Student: The target is a cupin domain-containing protein from Anaeromyxobacter. Its site combines strands, helices and a proline-rich loop, and the binder is a 67-residue, three-helix minibinder.

Target sequence: MNQPTTAASGPAVHLGQDDGEAFRLGPLEIIVKENGSGTRMNLAVAEFRGTTFRIPPHVHTEHDETIYVLEGRMGVKLGERTLTATAGSSFTIPVNVPHAIWNESGERVRFLNVIVAARYLDYFREMAAAATTGLPPPDVIARVMGHYGLRPVEQ

Starting binder: MSEDELKEFEEAVEYLVEVFDEYDKTKNQKKSQERYKEYKKRFPGSINKLPVIIEAFFEWLKRKKKR

This is the structural model for those sequences.
Amino acid sequence: MNQPTTAASGPAVHLGQDDGEAFRLGPLEIIVKENGSGTRMNLAVAEFRGTTFRIPPHVHTEHDETIYVLEGRMGVKLGERTLTATAGSSFTIPVNVPHAIWNESGERVRFLNVIVAARYLDYFREMAAAATTGLPPPDVIARVMGHYGLRPVEQ
Amino acid sequence: MSEDELKEFEEAVEYLVEVFDEYDKTKNQKKSQERYKEYKKRFPGSINKLPVIIEAFFEWLKRKKKR
């Protein structure tokens, strides 16, 4: 560990089922359960809820994430593997691993997204904010994605 | 999603790809926003869906790289 360690962690935190900072990315509802500010390793946890969505193939260059399915099902592509993830299953996506996720079933899926480091939560916040004022220009989309290390890939 | 819903989604994505392509060529933000207002009227089931916007951006970028 080469960077300074924060002198103290914040207090332990408990949130109820629907508590937390909430916002939308289109059909995806996001509820932040841990924003990382009180954790040494900058851990983030968000619950995602959605019925129809497609997140095209991409990599993350600056964070690892784990998705744990709470309810329903979703499609997942991990590198060359395509699978259906159902309740109780999980998958971990390290930095620079290509992946895509989708739900085309017409039924709601709920999943946790566990992210290290939590800075990536700001991608969701900034993209949601950019879309509230109209259609974001493609150069704005590219800048936000680049700032948070989201890079489209071909699959 | 039903076959009709998938077709509508793909049409909505294609519409926004064209809007992005036009903006890239002209840098006319006012025109782009007018096109977006028309998009929202034509695709009300897809209105304000950020994943459609992101899908369109990925597709637009993919096509631009192949030129």

How do they meet?

Tutor: The structures and binding effects here are computed, so experiments might show something different. All three binder helices gather around the target's loop residue L135. Helix 3 also covers target P56, I141 and M145, while binder F9 and E55 meet target R54.

Student: Are the binder mutations F58I and K66N an upgrade over the starting design for binding?

Tutor: No, they're a large predicted downgrade, and neither stays. Binder F58, in helix 3, rests against target P56, H58, M145 and P152, whereas isoleucine reaches only the prolines. Position 66, further along that helix, has no lasting contact either way. Losing the ring's broad surface is the likelier cause, though the mutations come together.

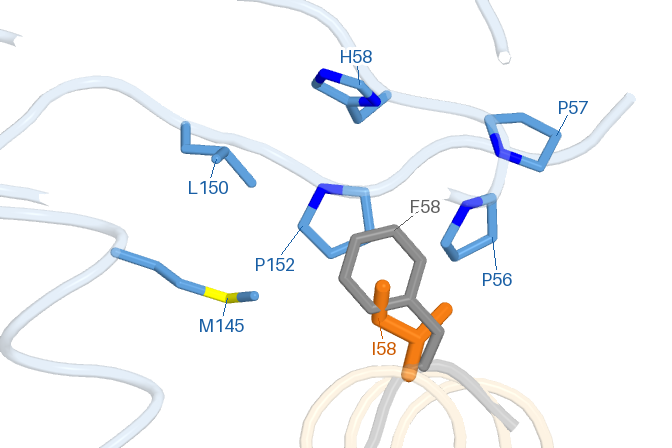
F58I near target P56, H58, M145 and P152, with the old side chain gray, the new one orange and target residues blue. In every panel, a dashed line is a polar contact in that particular model; only those that persist from model to model count as bonds in the text.

Student: Are L6E and K49N likely to strengthen binding?

Tutor: Yes, the predicted gain is large, making this the best design so far. In helix 1, binder L6 only grazes target R54, but glutamate forms a salt bridge with it, despite the negative target E104 nearby. In helix 3, K49N gives up a faint touch on target P27. The new charge pair plausibly helps, but its share can't be separated.

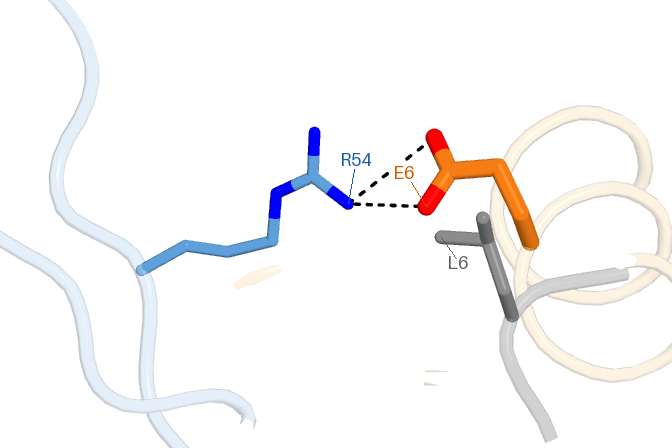
L6E beside target R54.

Student: What happens to binding if we add S32L and N48G?

Tutor: It's predicted to improve, so both join L6E and K49N in the best design so far. Binder S32, in helix 2, hardly reaches target L135, while leucine lies against L135 and P137, a sensible match for that nonpolar loop. Binder loop position 48 makes no stable contact, though glycine's flexibility could matter. Elsewhere, binder I47 gains contact with target T52, while binder V19 and L50 lose their packing against target L135 and M127, respectively.

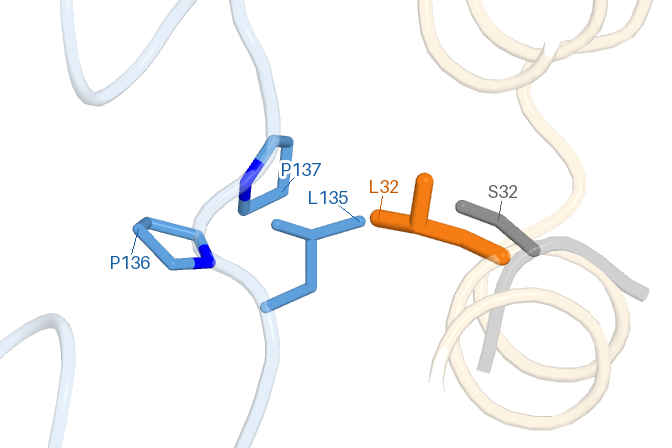
S32L beside target L135, P136 and P137.

Student: If F9Y and E55R were the only differences from the best design so far, would binding remain the same?

Tutor: No, it's expected to decrease, so neither is kept. Either ring at binder position 9, in helix 1, leans on target R54. In helix 3, E55 by now only brushes target P56, and arginine fits more closely there, but binder I47 leaves target T52. A positive charge near target R54 may be unfavorable.

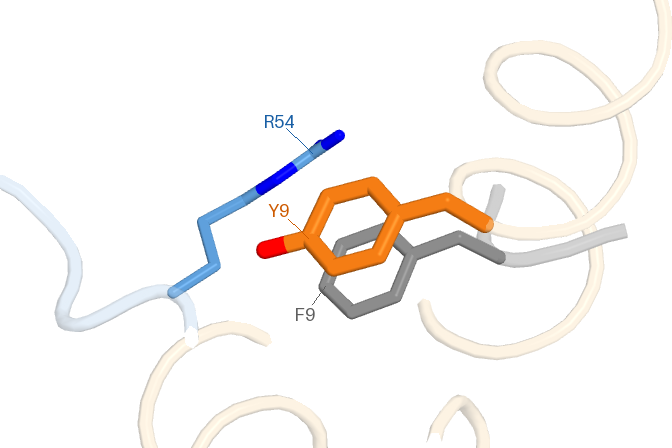
F9Y next to target R54.

Student: Would K31L and E55R leave the binder holding the target any differently?

Tutor: Yes, more weakly in the prediction, so both are dropped. Binder position 31, in helix 2, has no regular partner before or after, and position 55 just skims target P56 with either residue. Repulsion from target R54 is again possible, but the direct contacts explain little.

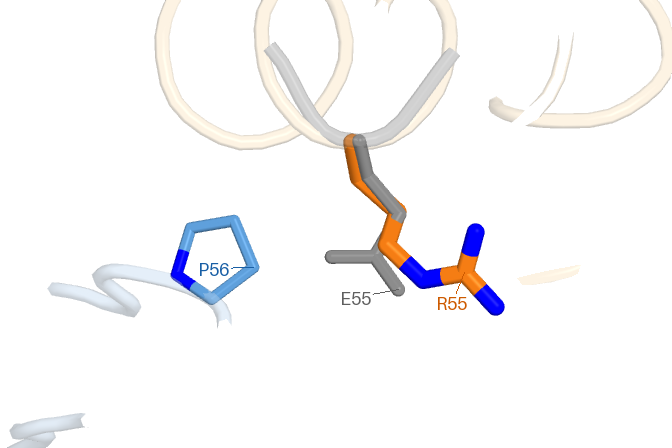
E55R near target P56.

Student: Is F9Y with I47K an upgrade over the best design so far?

Tutor: No, it's a downgrade in computed binding. Tyrosine preserves the contact with target R54, but lysine in the binder's loop loses isoleucine's contact with target T52. Binder L50 also leaves target G26. Those losses may outweigh a restored salt bridge between binder E55 and target R54.

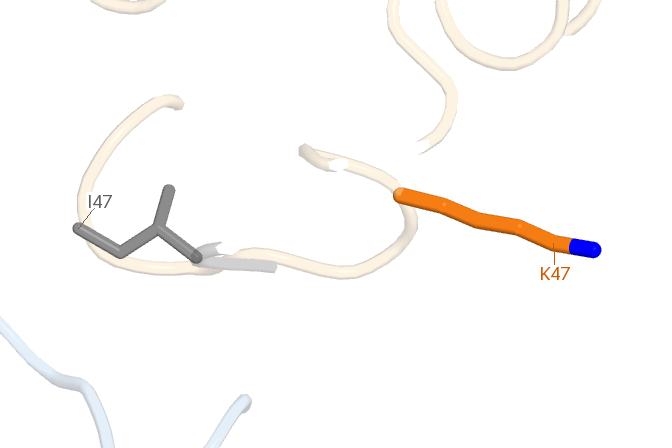
I47K, with the old binder laid onto the new pose and no target residue close enough to draw.

Student: Are F9D and Y36L likely to strengthen binding?

Tutor: No, they're predicted to weaken it greatly. Aspartate loses the ring's contact with target R54, and binder E6 loses its salt bridge too. In helix 2, Y36 covers target G134 and L135, while leucine retains only L135. Binder L32's packing on L135 and Q33's hydrogen bond to its backbone also disappear. Both patches seem disturbed, despite a new backbone hydrogen bond between binder G48 and target G26.

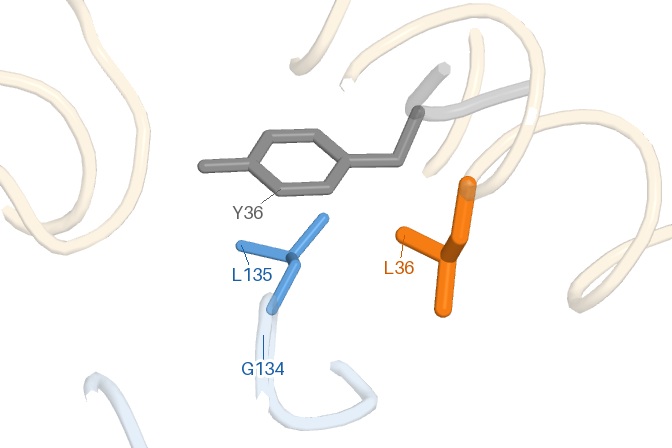
Y36L beside target G134 and L135.

Student: What happens to binding if we go with V19I and E55R?

Tutor: Modelled binding gets much weaker. Binder position 19, in helix 1, remains at the fringe of target L135, as position 55 does at target P56. Binder F20 loses contact with target I141, so the bulkier neighbor might shift the helix, but the size of the drop is hard to explain.

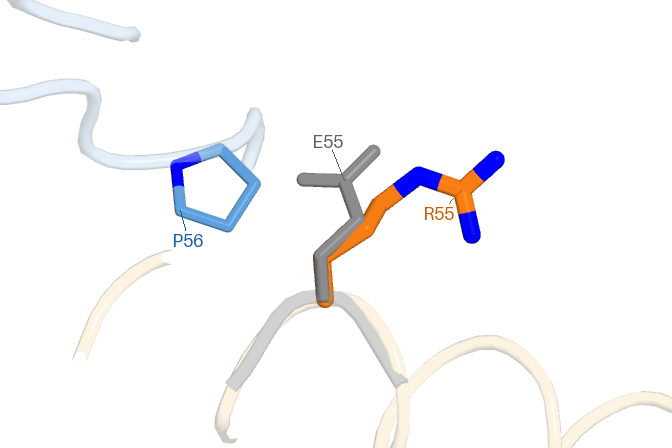
E55R alongside target P56.

Student: If V17T and E55R were the only differences, would binding remain the same?

Tutor: No, it's predicted to fall sharply. Position 17, in helix 1, has no persistent target contact either way, and position 55 still only grazes target P56. Binder I54 loses target M145, and binder F58 loses target L150. Polar threonine could unsettle the binder's own packing, though that is conjecture.

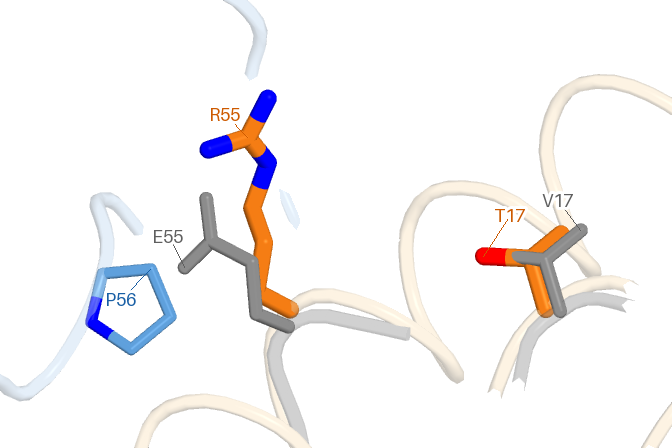
E55R and V17T, shown with target P56.

Student: Would L32I and L61R make it bind any differently from the best design so far?

Tutor: Yes, more weakly, by prediction. Isoleucine keeps leucine's contacts with target L135 and P137, and arginine in helix 3 turns a slight touch on target P152 into fuller packing. The contacts don't explain the decline, although isoleucine generally suits helices less well than leucine.

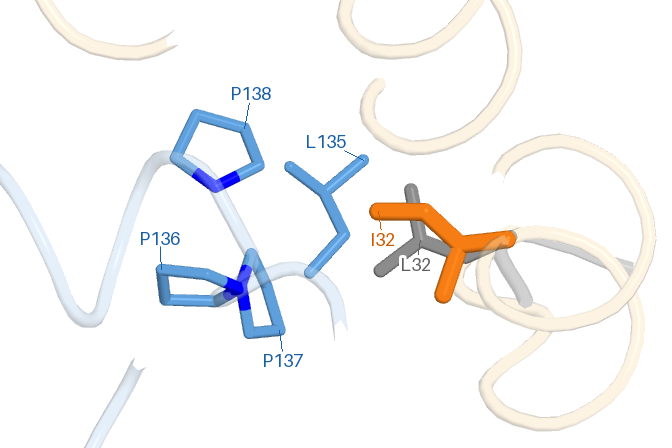
L32I beside target L135, P136, P137 and P138.

Student: Is Y23L with I47Y an upgrade for binding?

Tutor: No, it's a steep predicted downgrade. In helix 1, leucine still meets target P137 and P138, but lacks the aromatic face that suits proline rings. Tyrosine at 47 trades packing on target T52 for glancing contacts with G26, A131 and T132. Binder Q33 also loses its hydrogen bond, and new contacts elsewhere apparently don't compensate.

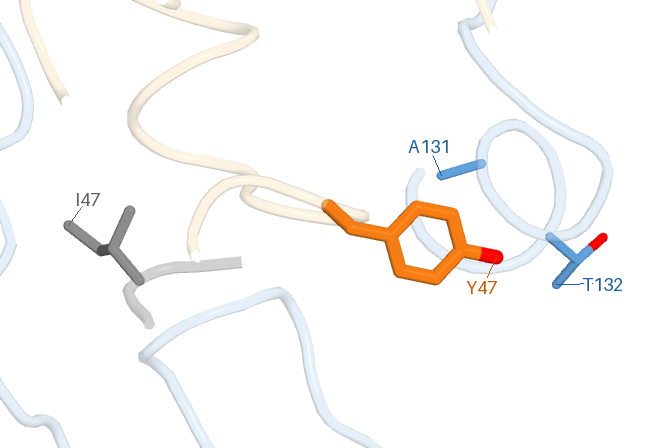
I47Y near target A131 and T132, with the old binder laid onto the new pose.

Student: Are Y36L and I47E likely to strengthen binding?

Tutor: No, expect it to weaken substantially. Leucine here keeps both of tyrosine's partners, target G134 and L135, though it offers less surface. Glutamate at 47 loses target T52, and binder L50 loses target G26. Either the smaller side chain or the charged loop residue could be responsible.

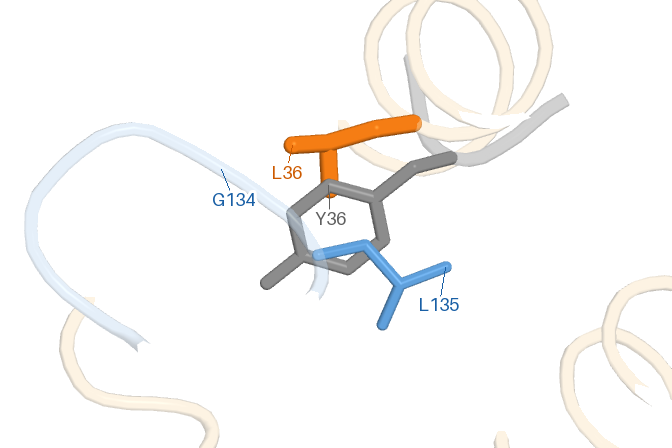
Y36L next to target G134 and L135.

Student: What happens to binding with F9E and V19M?

Tutor: It gets far weaker in the prediction. Glutamate replaces the ring's packing on target R54 with a salt bridge, and binder E55 gains one too, but E6 loses its own. Methionine at 19, like valine, hardly reaches target L135, and binder F20 loses target I141. Charge pairing may be a poor substitute for a ring against arginine.

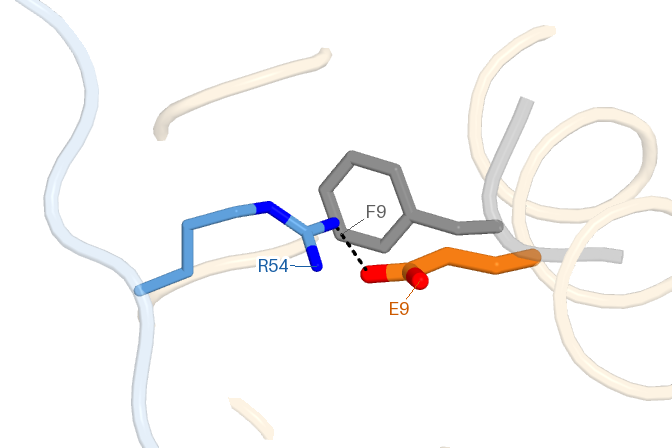
F9E beside target R54.

Student: If only Y23L and I47G differed from the best design so far, would binding stay the same?

Tutor: No, computed binding decreases greatly. Leucine again takes tyrosine's place against target P137 and P138, while glycine has no side chain to reach target T52. Binder F20 also parts from target I141. Reduced nonpolar coverage is a reasonable inference, with neither mutation isolated.

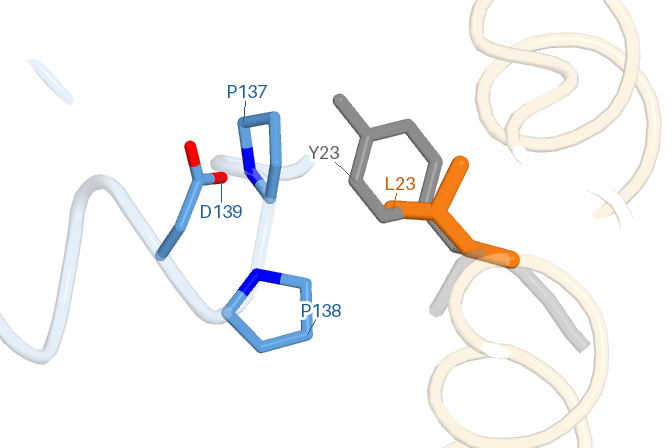
Y23L near target P137, P138 and D139.

Student: Would L16M and L32D leave it binding any differently?

Tutor: Yes, it's predicted to bind far more weakly. Beforehand, L16 in helix 1 lightly touches target L135, and binder L32 sits against L135 and P137. The mutant can't be placed reliably, so its contacts are unknown. Burying aspartate's charge against that nonpolar loop would plausibly be costly.

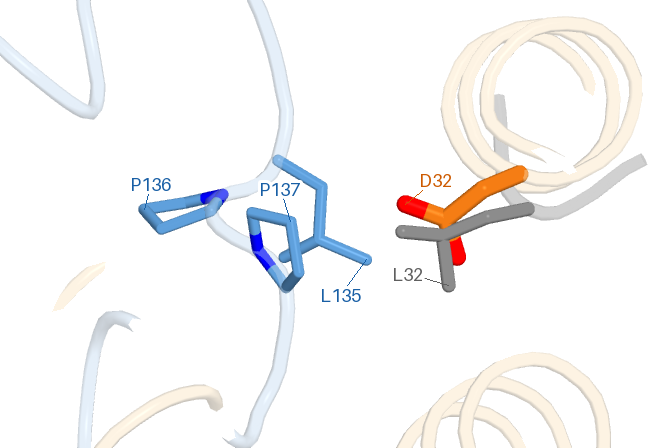
L32D, shown with target L135, P136 and P137.

Student: Are Y36K and F57I an upgrade over the best design so far?

Tutor: No, they're a major downgrade in modelled binding. Lysine still lies along target G134 and L135, but brings charge to a nonpolar patch. In helix 3, F57 spans target P138, I141, A142 and M145, and isoleucine misses A142. Binder L61 picks up A142 and M145, apparently without making up for the lost rings, while binder F20 loses target I141 and I47 loses target T52.

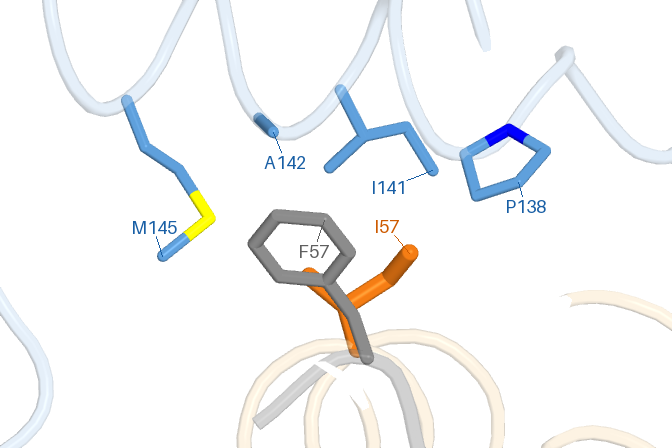
F57I among target P138, I141, A142 and M145.

Student: Are L16M and Y23K likely to strengthen binding?

Tutor: No, the prediction is for much weaker binding. Binder L16 starts at the edge of target L135, with Y23 against target P137 and P138. No trustworthy arrangement emerges after the mutations. Lysine may be a poor partner for those prolines, but L16M is in both designs that can't be placed, so it could contribute too.

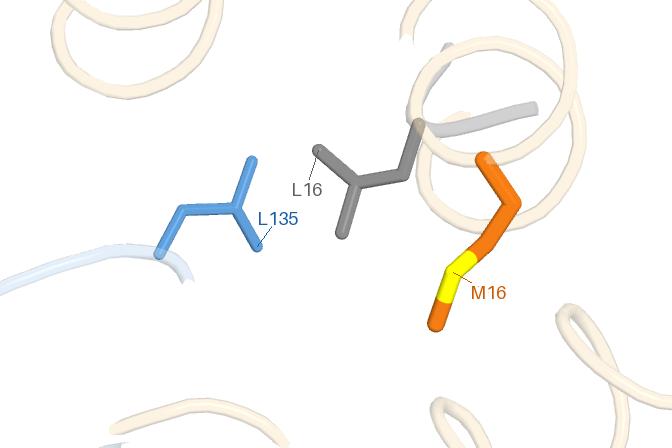
L16M near target L135, with the variant laid onto the earlier design's pose.

Student: Which design is best overall?

Tutor: The one carrying L6E, S32L, N48G and K49N. It's predicted to bind far better than the start, with a confidently modelled interface.

Its sequence: MSEDEEKEFEEAVEYLVEVFDEYDKTKNQKKLQERYKEYKKRFPGSIGNLPVIIEAFFEWLKRKKKR

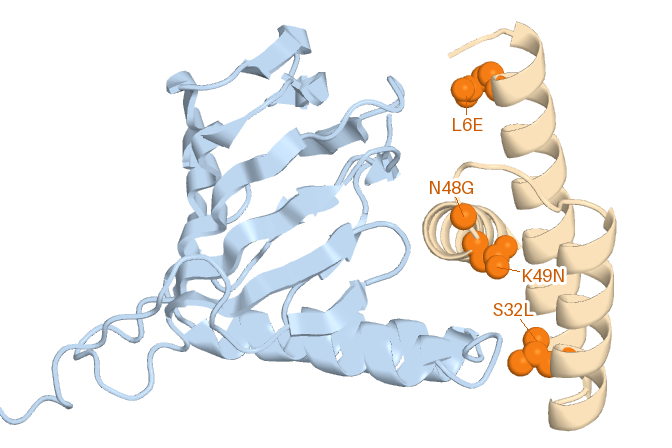
The whole final complex, with the target pale blue, the binder pale orange and side chains that differ from the start as orange spheres.

Student: So what does this target want from a binder?

Tutor: The predictions favor broad nonpolar coverage from target G134 through M145. Binder L32 and the aromatic F20, Y23, Y36 and W60 surround the proline-rich loop, helped by I53, while Q33 hydrogen-bonds to the backbone of target L135. Binder I54, F57 and F58 cover the adjoining helix and the patch around target P56 and H58. At target R54, the favored arrangement is glutamate at binder position 6 beside phenylalanine at 9. Binder I47, L50 and P51 supply nonpolar contacts around target T52 and L25 through P27, with G48 and N49 between them.

The predictions argue against replacing the rings at binder positions 9, 23, 36, 57 and 58 with aliphatic or charged side chains. They also disfavor designs with tyrosine at 9, aspartate or isoleucine at 32, arginine at 55, or a replacement for I47. Because the mutations come in pairs, each single-position preference is an inference, but the overall pattern favors keeping the rings, covering the nonpolar loop and placing an acid by target R54 without sacrificing packing.